Q: How does a nanobody grip a patch of peroxiredoxin-6 where nonpolar side chains and exposed loop backbone lie beside an acidic helix?

The target is: MPGGLLLGDEAPNFEANTTIGRIRFHDFLGDSWGILFSHPRDFTPVCTTELGRAAKLAPEFAKRNVKLIALSIDSVEDHLAWSKDINAYNGETPTEKLPFPIIDDKGRDLAILLGMLDPVEKDDNNMPVTARVVFIFGPDKKLKLSILYPATTGRNFDEILRVVDSLQLTGTKPVATPVDWKKGESVMVVPTLSEEEAKQCFPKGVFTKELPSGKKYLRYTPQP

The starting binder is: QVQLQESGGGLVQAGGSLRLSCAASAALSDFFAVGWYRQAPGKERAAAAAAIVGGFIFAADSVKGRFTISRDNAKNTVYLQMNSLKPEDTAVYYCAASRNIYTRGDYWGQGTQVTVSS

This is the structural model for those sequences.
């Protein structure tokens, strides 16, 4: 099969060598949410800033019961050495320790399985490297969201936190988050709730925007 | 293909109680909503009670305080506890479930008759 995950697919329970030793993916995740994110190459500028930011935000992900794990085609030895640069970039002591492990996918087996390869970016041996991919898995091990960026576009980890907040909220309430939503702002009542159901579910009120069609589907409620 | 199977209907005196069961062939966590509709003779099918994602519970005004919906995730079963039954509760009760936030009633059971005598 062509590689890649679709929304609702169960994450493969692969084994991998990482900076914390060999892991089995589902055991690593446990009952937590999981974020698997790839980067093209160690010891490069965009990747260093990205993993630096991920490390700075690790406490925020931990508060949300989210485990982080990174992946590239570089070796565990390179990952450990590179962690010193990441920590120095953050203004920290340049140790080999990060608040998340990094997978060694030198053989590209995981990148192929998961659809993470960038077809235009190559290493020194003319072999493809990974794109800037983010996979967010729920506690049920199913893919809830993915992000795919090219090598030249650094990822926004505040956005990754924002979509985690949306996924956790909308997974526990019959709401959807509107465009440009930030945690704490009003949310949308899902279309399939009747007026009576919405009234019971949202005691703080439901506010319907008038539309030219006369249809009453554009309904907001304070974040429950 | 998801199958829903109701049971527990029957004849009961006014003021009495019944418990309906709906066994699903899929995990209850797969559904956005699972609940009960009822259709009285000569009337349109109407929602009675539903369990909605995130633990939200709906009960129609006519059954509030009398009907309680609950579930057993291990058995993939939803229950409707009906107390203080009235003759106007007489209807065929259907279990229904949906996986979709855009449409309602993706899956339906065959129905179970509840008759409340005065």
């Amino acid at each position: 099969m062509p590689g890649g995950l679709l929304l609702g697919d169960e994450a493969p329970n692969f084994e991998a060598n990482t900076t914390i030793g060999r892991i089995r993916f589902h055991d690593f995740l446990g009952d937590s949410w999981g974020i698997l994110f790839s980067h093209p190459r160690d010891f490069t500028p965009v990747c260093t800033t990205e993993l630096g930011r991920a490390a700075k935000l690790a406490p925020e992900f931990a508060k949300r019961n989210v485990k982080l794990i990174a992946l590239s085609i570089d070796s565990v030895e390179d990952h450990l050495a590179w962690s010193k640069d990441i920590n120095a970039y953050n203004g920290e002591t340049p140790t080999e320790k990060l608040p998340f492990p990094i997978i060694d996918d030198k053989g590209r087996d995981l990148a192929i399985l998961l659809g993470m390869l960038d077809p235009v970016e190559k290493d020194d041996n003319n072999m493809p490297v990974t794109a800037r991919v983010v996979f967010i898995f729920g506690p049920d091990k199913k893919l809830k969201l993915s992000i795919l960026y090219p090598a030249t576009t650094g990822r926004n980890f505040d956005e990754i936190l924002r979509v985690v907040d949306s996924l956790q909220l909308t997974g526990t309430k019959p709401v959807a988050t509107p465009v440009d939503w930030k945690k704490g702002e009003s949310v949308m009542v899902v279309p399939t709730l009747s007026e009576e159901e919405a009234k019971q579910c949202f005691p703080k009120g439901v506010f319907t925007k008038e539309l030219p069609s006369g249809k009453k589907y554009l309904r907001y409620t304070p974040q429950p | 293909q998801v199958q829903l199977q109701e049971s527990g209907g029957g004849l009961v005196q006014a003021g009495g109680s019944l418990r309906l069961s709906c066994a699903a062939s899929a995990a209850l966590s797969d559904f956005f909503a699972v609940g009960w509709y009822r259709q009285a003779p000569g009337k349109e099918r109407a929602a009675a009670a539903a369990a909605i994602v995130g633990g939200f519970i709906f009960a129609a005004d006519s059954v509030k305080g009398r009907f309680t919906i609950s579930r057993d995730n291990a058995k993939n079963t939803v229950y409707l506890q009906m107390n203080s039954l009235k003759p106007e509760d007489t209807a065929v009760y259907y279990c229904a479930a949906s996986r979709n936030i855009y449409t309602r009633g993706d899956y339906w059971g065959q129905g179970t008759q509840v008759t409340v005598s005065s």

A: It has to cover the greasy parts while giving buried polar groups partners in place of water. Every structure and change in binding described here comes from calculation, not experiment. Numbering is sequential along each chain, with no antibody scheme, and residues above 118 always belong to the target.

Q: The first round changes alanine 59 to serine. What happens?

A: Ala59, in CDR2, hydrogen-bonds through its backbone to the target's Gln200. The substitution is computed to be about neutral and is not kept. Serine makes the same bond, which needs no particular side chain.

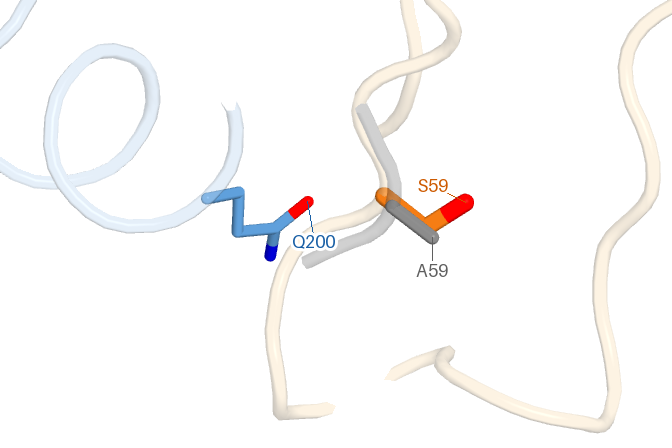
Alanine 59 to serine is shown with the old side chain gray, the new one orange and the target's Gln200 blue. Only one of the repeated predictions is pictured each time, with dashes for its possible hydrogen bonds; a bond that most other predictions lack is treated as absent in the text.

Q: What about alanine 33 to lysine?

A: Ala33, in CDR1, has no lasting contact with the target. The variant is predicted to bind better and becomes the parent sequence, on which the next round builds. Lys33 hydrogen-bonds to the target's Thr192 backbone and forms a salt bridge with Glu197, which the binder's Arg104 gives up. A backbone hydrogen bond to Thr192 also passes from Ile101 to Thr103. Lysine's reach and positive charge probably suit this meeting of loop and acidic helix.

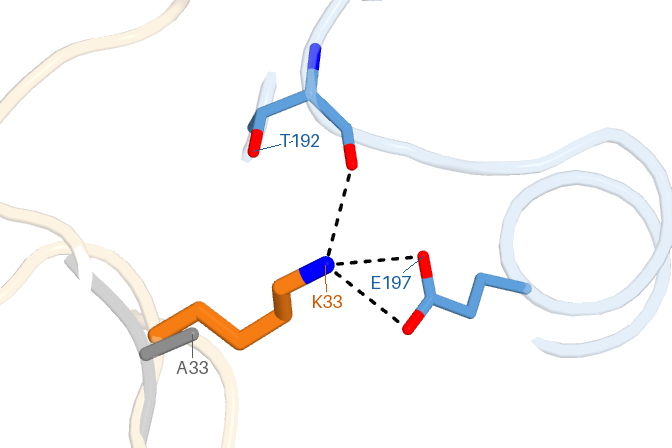
Alanine 33 to lysine is shown with the target's Thr192 and Glu197.

Q: And phenylalanine 58 to glutamine?

A: Phe58, in CDR2, lies against Glu196, Glu197 and Gln200 on the target's helix. Glutamine is far inferior by the score and is dropped. No reliable bound arrangement emerges, so its contacts are unknown. A flexible amide may be a poor replacement for a flat ring resting on the carbon portions of those side chains.

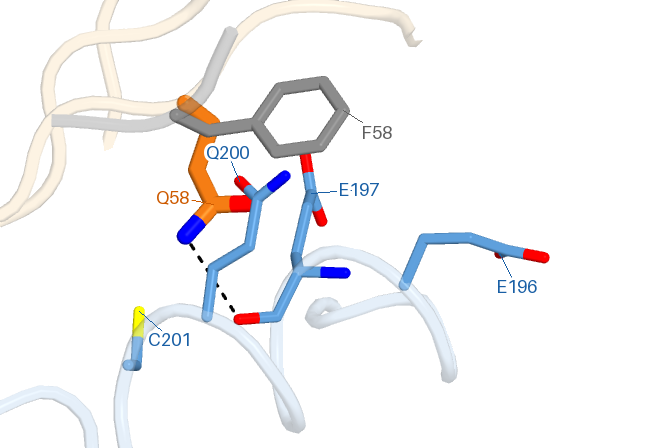
Phenylalanine 58 to glutamine is shown with the target's Glu196, Glu197, Gln200 and Cys201.

Q: How does phenylalanine 58 to tryptophan fare?

A: This replaces the same ring on the helix with a larger one. It is computed to be strongly unfavorable, and Phe58 stays. The binder again cannot be placed with confidence, which suggests that size or shape matters as well as aromatic character.

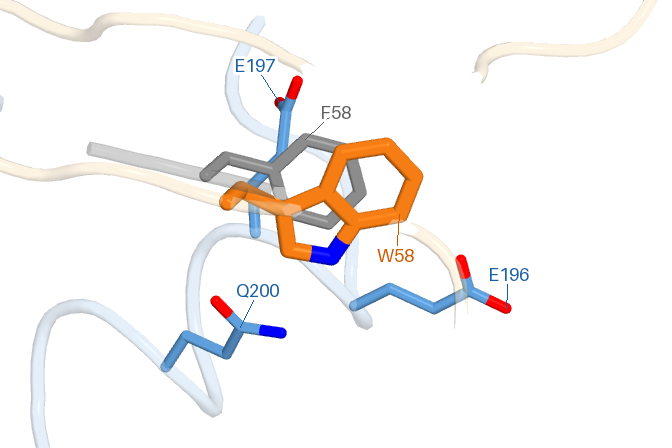
Phenylalanine 58 to tryptophan appears beside the target's Glu196, Glu197 and Gln200.

Q: What comes of pairing valine 53 to isoleucine with phenylalanine 56 to tyrosine?

A: In CDR2, Val53 touches the target's Pro174, while Phe56 covers Lys173, Pro174 and Cys201. The pair is superior by the score and enters the parent sequence. Ile53 now rests on Lys173, and Tyr56 keeps the old ring's partners. Slightly larger side chains may fit this loop more closely, but neither substitution can be credited alone.

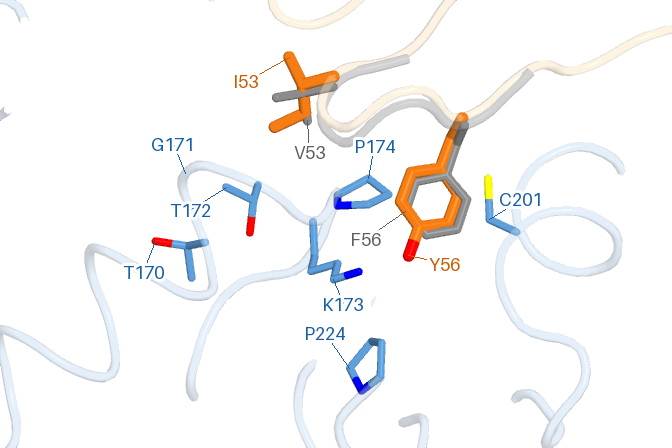
Valine 53 to isoleucine and phenylalanine 56 to tyrosine appear with the target's Thr170 through Pro174, Cys201 and Pro224.

Q: And alanine 59 to serine with arginine 104 to histidine?

A: Ala59 has its backbone bond to Gln200, and Arg104, in CDR3, now only grazes the target's Thr192. Predicted binding is essentially unchanged, so neither is adopted. Ser59 keeps the bond, while His104 lies against Thr192 and hydrogen-bonds to its backbone. These added contacts bring no evident gain.

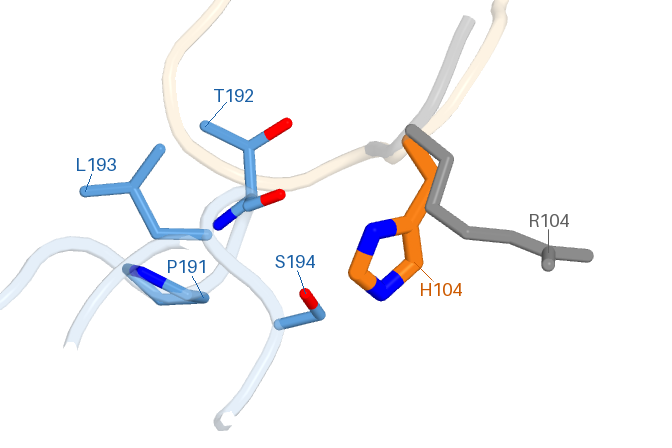
Arginine 104 to histidine is shown with the target's Pro191, Thr192, Leu193 and Ser194.

Q: What about glycine 54 to isoleucine with tyrosine 102 to aspartate?

A: Gly54, in CDR2, brushes the target's Thr172, and Tyr102, in CDR3, sits on Pro191. This variant is predicted to bind worse and is set aside. Ile54 contacts Gly171, Thr172 and Pro174, and Asp102 still meets Pro191. However, the binder's Ile52 leaves Pro174 and Leu193, Thr103 loses its bond to Thr192, and Asp61 gains a backbone bond to Glu196 that brings like charges close. Bulk at position 54 may shift the binder, though the aspartate could also contribute.

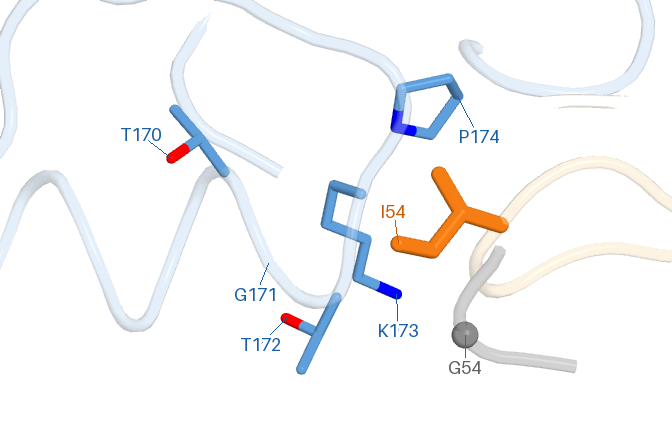
Glycine 54 to isoleucine appears with the target's Thr170 through Pro174, the old binder overlaid on the new pose.

Q: What does asparagine 100 to glycine do?

A: Asn100, in CDR3, makes only glancing contact with the target's Thr192. The substitution is computed to be strongly favorable and joins the parent sequence. Gly100 touches Thr192 just as lightly, so contacts do not explain the gain. Glycine may permit a backbone shape that seats the neighboring residues better.

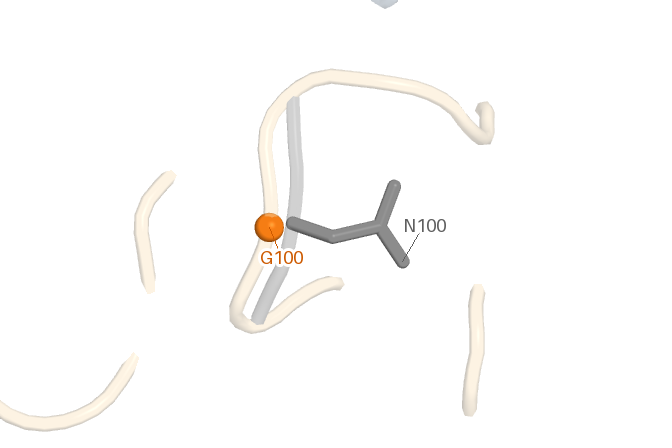
Asparagine 100 to glycine is shown with no target residue near enough to draw.

Q: And phenylalanine 58 to lysine?

A: Phe58 still rests on the target's Glu196, Glu197 and Gln200. With lysine, the design is predicted to bind far worse, and the ring is retained. There is no dependable pose to inspect. A positive charge near the glutamates apparently cannot make up for the lost packing.

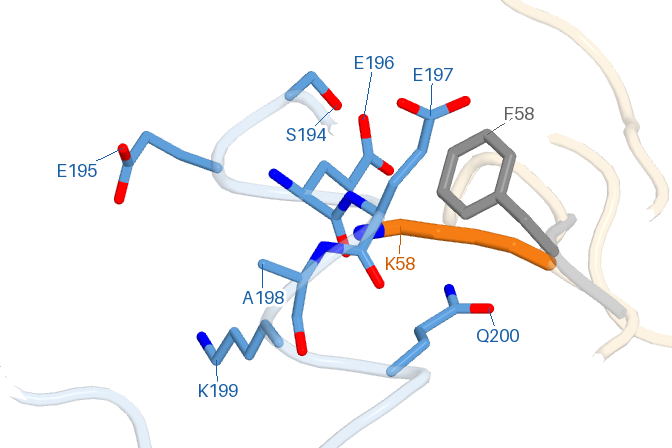
Phenylalanine 58 to lysine appears with the target's Ser194 through Gln200, the variant overlaid on the earlier design's pose.

Q: How about isoleucine 101 to arginine?

A: Ile101, in CDR3, lies against the target's Val190 and shares a backbone-to-backbone hydrogen bond with Thr192. Arginine is inferior by the score and is not kept. It preserves those contacts and adds hydrogen bonds to Thr192 and the Thr170 backbone, while Thr103 loses its bond to Thr192. Placing a charge beside nonpolar Val190 may cost more than the new bonds return.

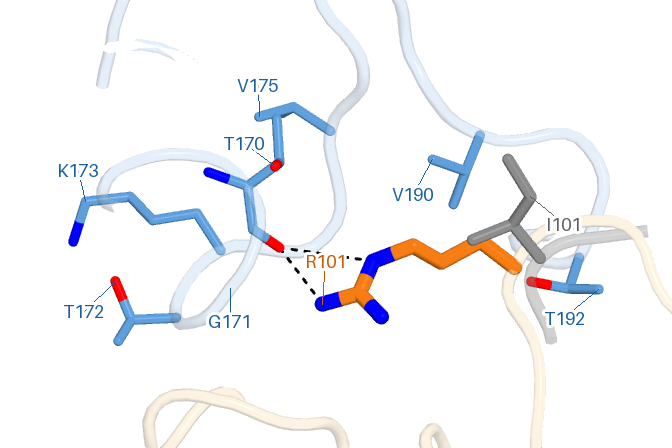
Isoleucine 101 to arginine is shown with target residues including Thr170, Val190 and Thr192.

Q: What happens with phenylalanine 58 to aspartate?

A: The ring against Glu196, Glu197 and Gln200 gives way to a short acid. The result is computed to be highly unfavorable, leaving the parent sequence as it is. The modelled complex is too uncertain to assign contacts. Repulsion from the glutamates is plausible, but neutral and positive replacements also fare badly, so losing phenylalanine's fit is the likelier common cause.

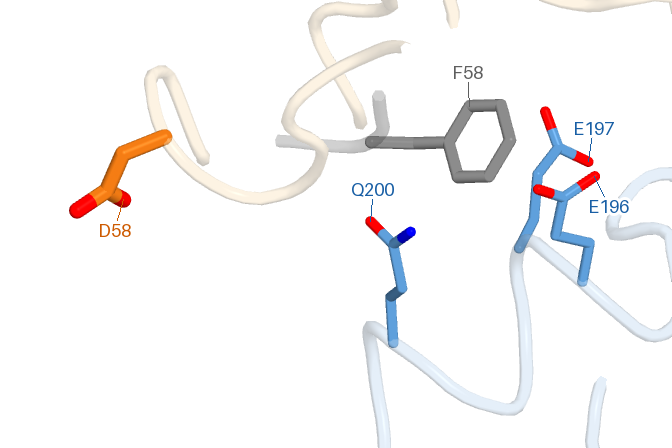
Phenylalanine 58 to aspartate appears with the target's Glu196, Glu197 and Gln200, the variant overlaid on the earlier design's pose.

Q: And lysine 33 to alanine with tyrosine 56 to phenylalanine?

A: Lys33 bonds to the target's Thr192 and Glu197, while Tyr56 covers Lys173, Pro174 and Cys201. The double reversion is predicted to bind worse and is discarded. Phe56 keeps the ring's contacts, but Ala33 makes no steady ones. Bonds around Thr192 rearrange, with Arg104 engaging it and Ile101 losing its backbone-to-backbone link. Since lysine helps on its own in the second round, its removal probably contributes, although a role for the tyrosine hydroxyl remains possible.

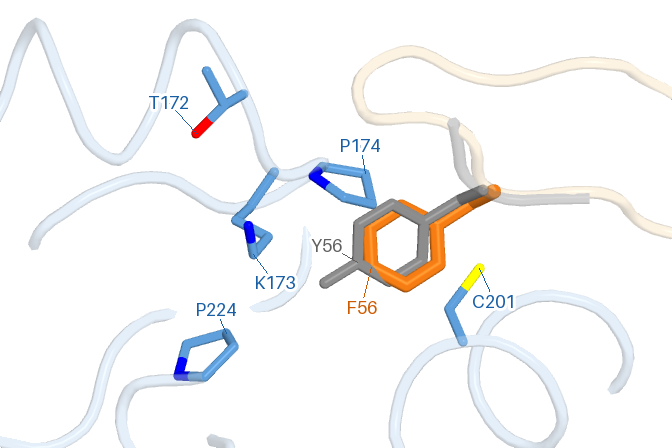
Tyrosine 56 to phenylalanine is shown with the target's Thr172, Lys173, Pro174, Cys201 and Pro224.

Q: What about glycine 54 to serine with glycine 100 to aspartate?

A: These glycines only skim the target, at Thr172 and Thr192 respectively. By the score the pair is far inferior, so both glycines stay. Ser54 meets Pro174, and Asp100 has no persistent contact. Ile52 loses Pro174 and Leu193, while Ile53 trades Lys173 for Glu197. Either loop may depend on glycine's small size or flexibility, and this round cannot separate the two.

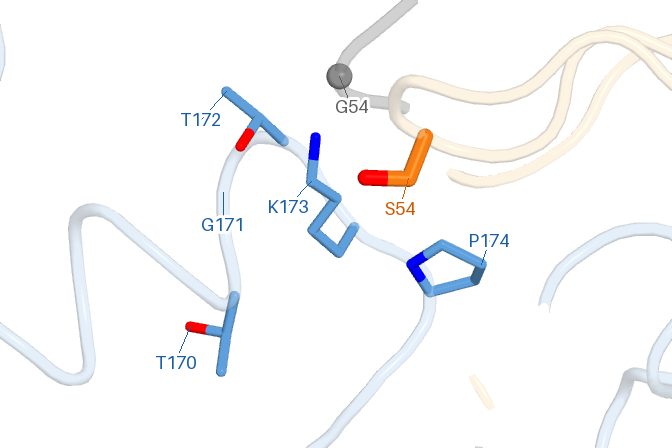
Glycine 54 to serine appears with the target's Thr170 through Pro174, the old binder overlaid on the new pose.

Q: How does tyrosine 102 to leucine compare?

A: Tyr102 rests on the target's Pro191. Leucine is roughly level by the score and is not carried forward. It exchanges that packing for a backbone hydrogen bond to Thr192, while the binder's Phe32 gains contact with Leu193, and Lys33 with Thr192 and Glu197. These adjustments may offset the missing ring.

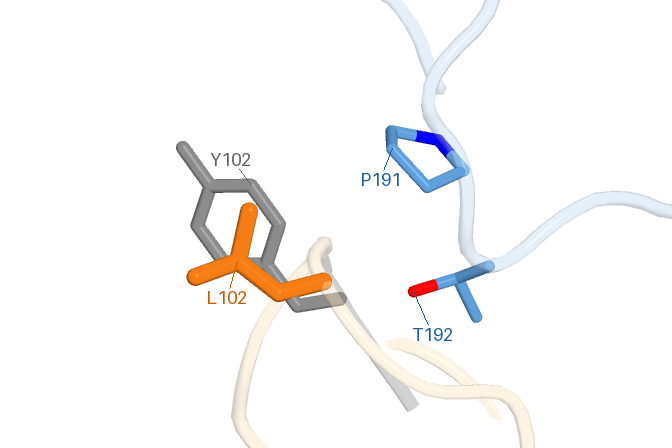
Tyrosine 102 to leucine is shown with the target's Pro191 and Thr192.

Q: And glycine 54 to lysine?

A: Gly54 has just its faint contact with the target's Thr172. The substitution is computed to be unfavorable and is dropped. Lys54 spreads over Gly171 through Pro174, and Tyr56 gains a hydrogen bond to Lys173. Yet Ile53 moves from Lys173 to Leu193 and Glu197, and Ile52 again loses Pro174 and Leu193. Every variant replacing Gly54 shares that loss, suggesting that a side chain here displaces useful packing.

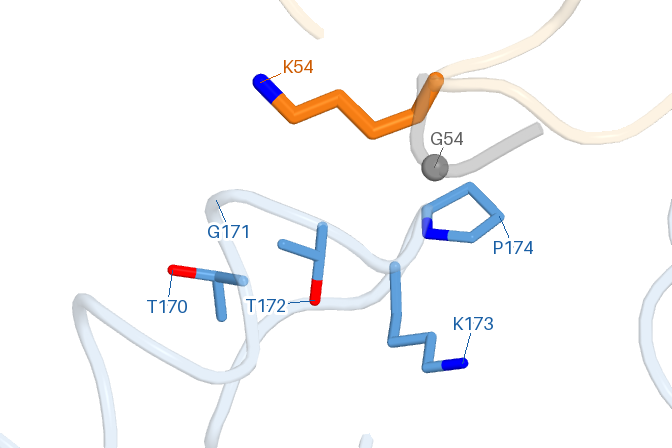
Glycine 54 to lysine appears with the target's Thr170 through Pro174, the old binder overlaid on the new pose.

Q: Which design is best overall?

A: It carries alanine 33 to lysine, valine 53 to isoleucine, phenylalanine 56 to tyrosine and asparagine 100 to glycine. It is predicted to bind far better than the start, with a confidently modelled interface.

Its sequence is: QVQLQESGGGLVQAGGSLRLSCAASAALSDFFKVGWYRQAPGKERAAAAAAIIGGYIFAADSVKGRFTISRDNAKNTVYLQMNSLKPEDTAVYYCAASRGIYTRGDYWGQGTQVTVSS

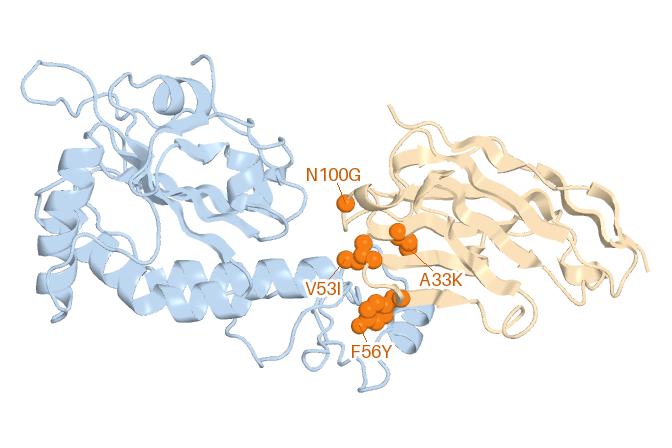
The whole final complex shows the target in pale blue and the binder in pale orange, with side chains that differ from the start as orange spheres.

Q: What does this target want from a binder?

A: The predictions favor phenylalanine at binder position 58 against the acidic helix, and lysine at 33 linking the target's Thr192 and Glu197. They favor nonpolar and aromatic cover around the target's Pro174, supplied by Phe32, Ile52, Ile53 and Tyr56, although the first two are never varied. In CDR3, they prefer glycine at 100 and nonpolar Ile101 on Val190, with backbone hydrogen bonds to Thr192. Positions 59, 102 and 104 appear to tolerate some change.

They disfavor replacing Phe58, whether with a polar, charged or larger side chain, adding a side chain at Gly54, and putting arginine at 101. Extra contacts are not expected to help when they come at the expense of packing already in place.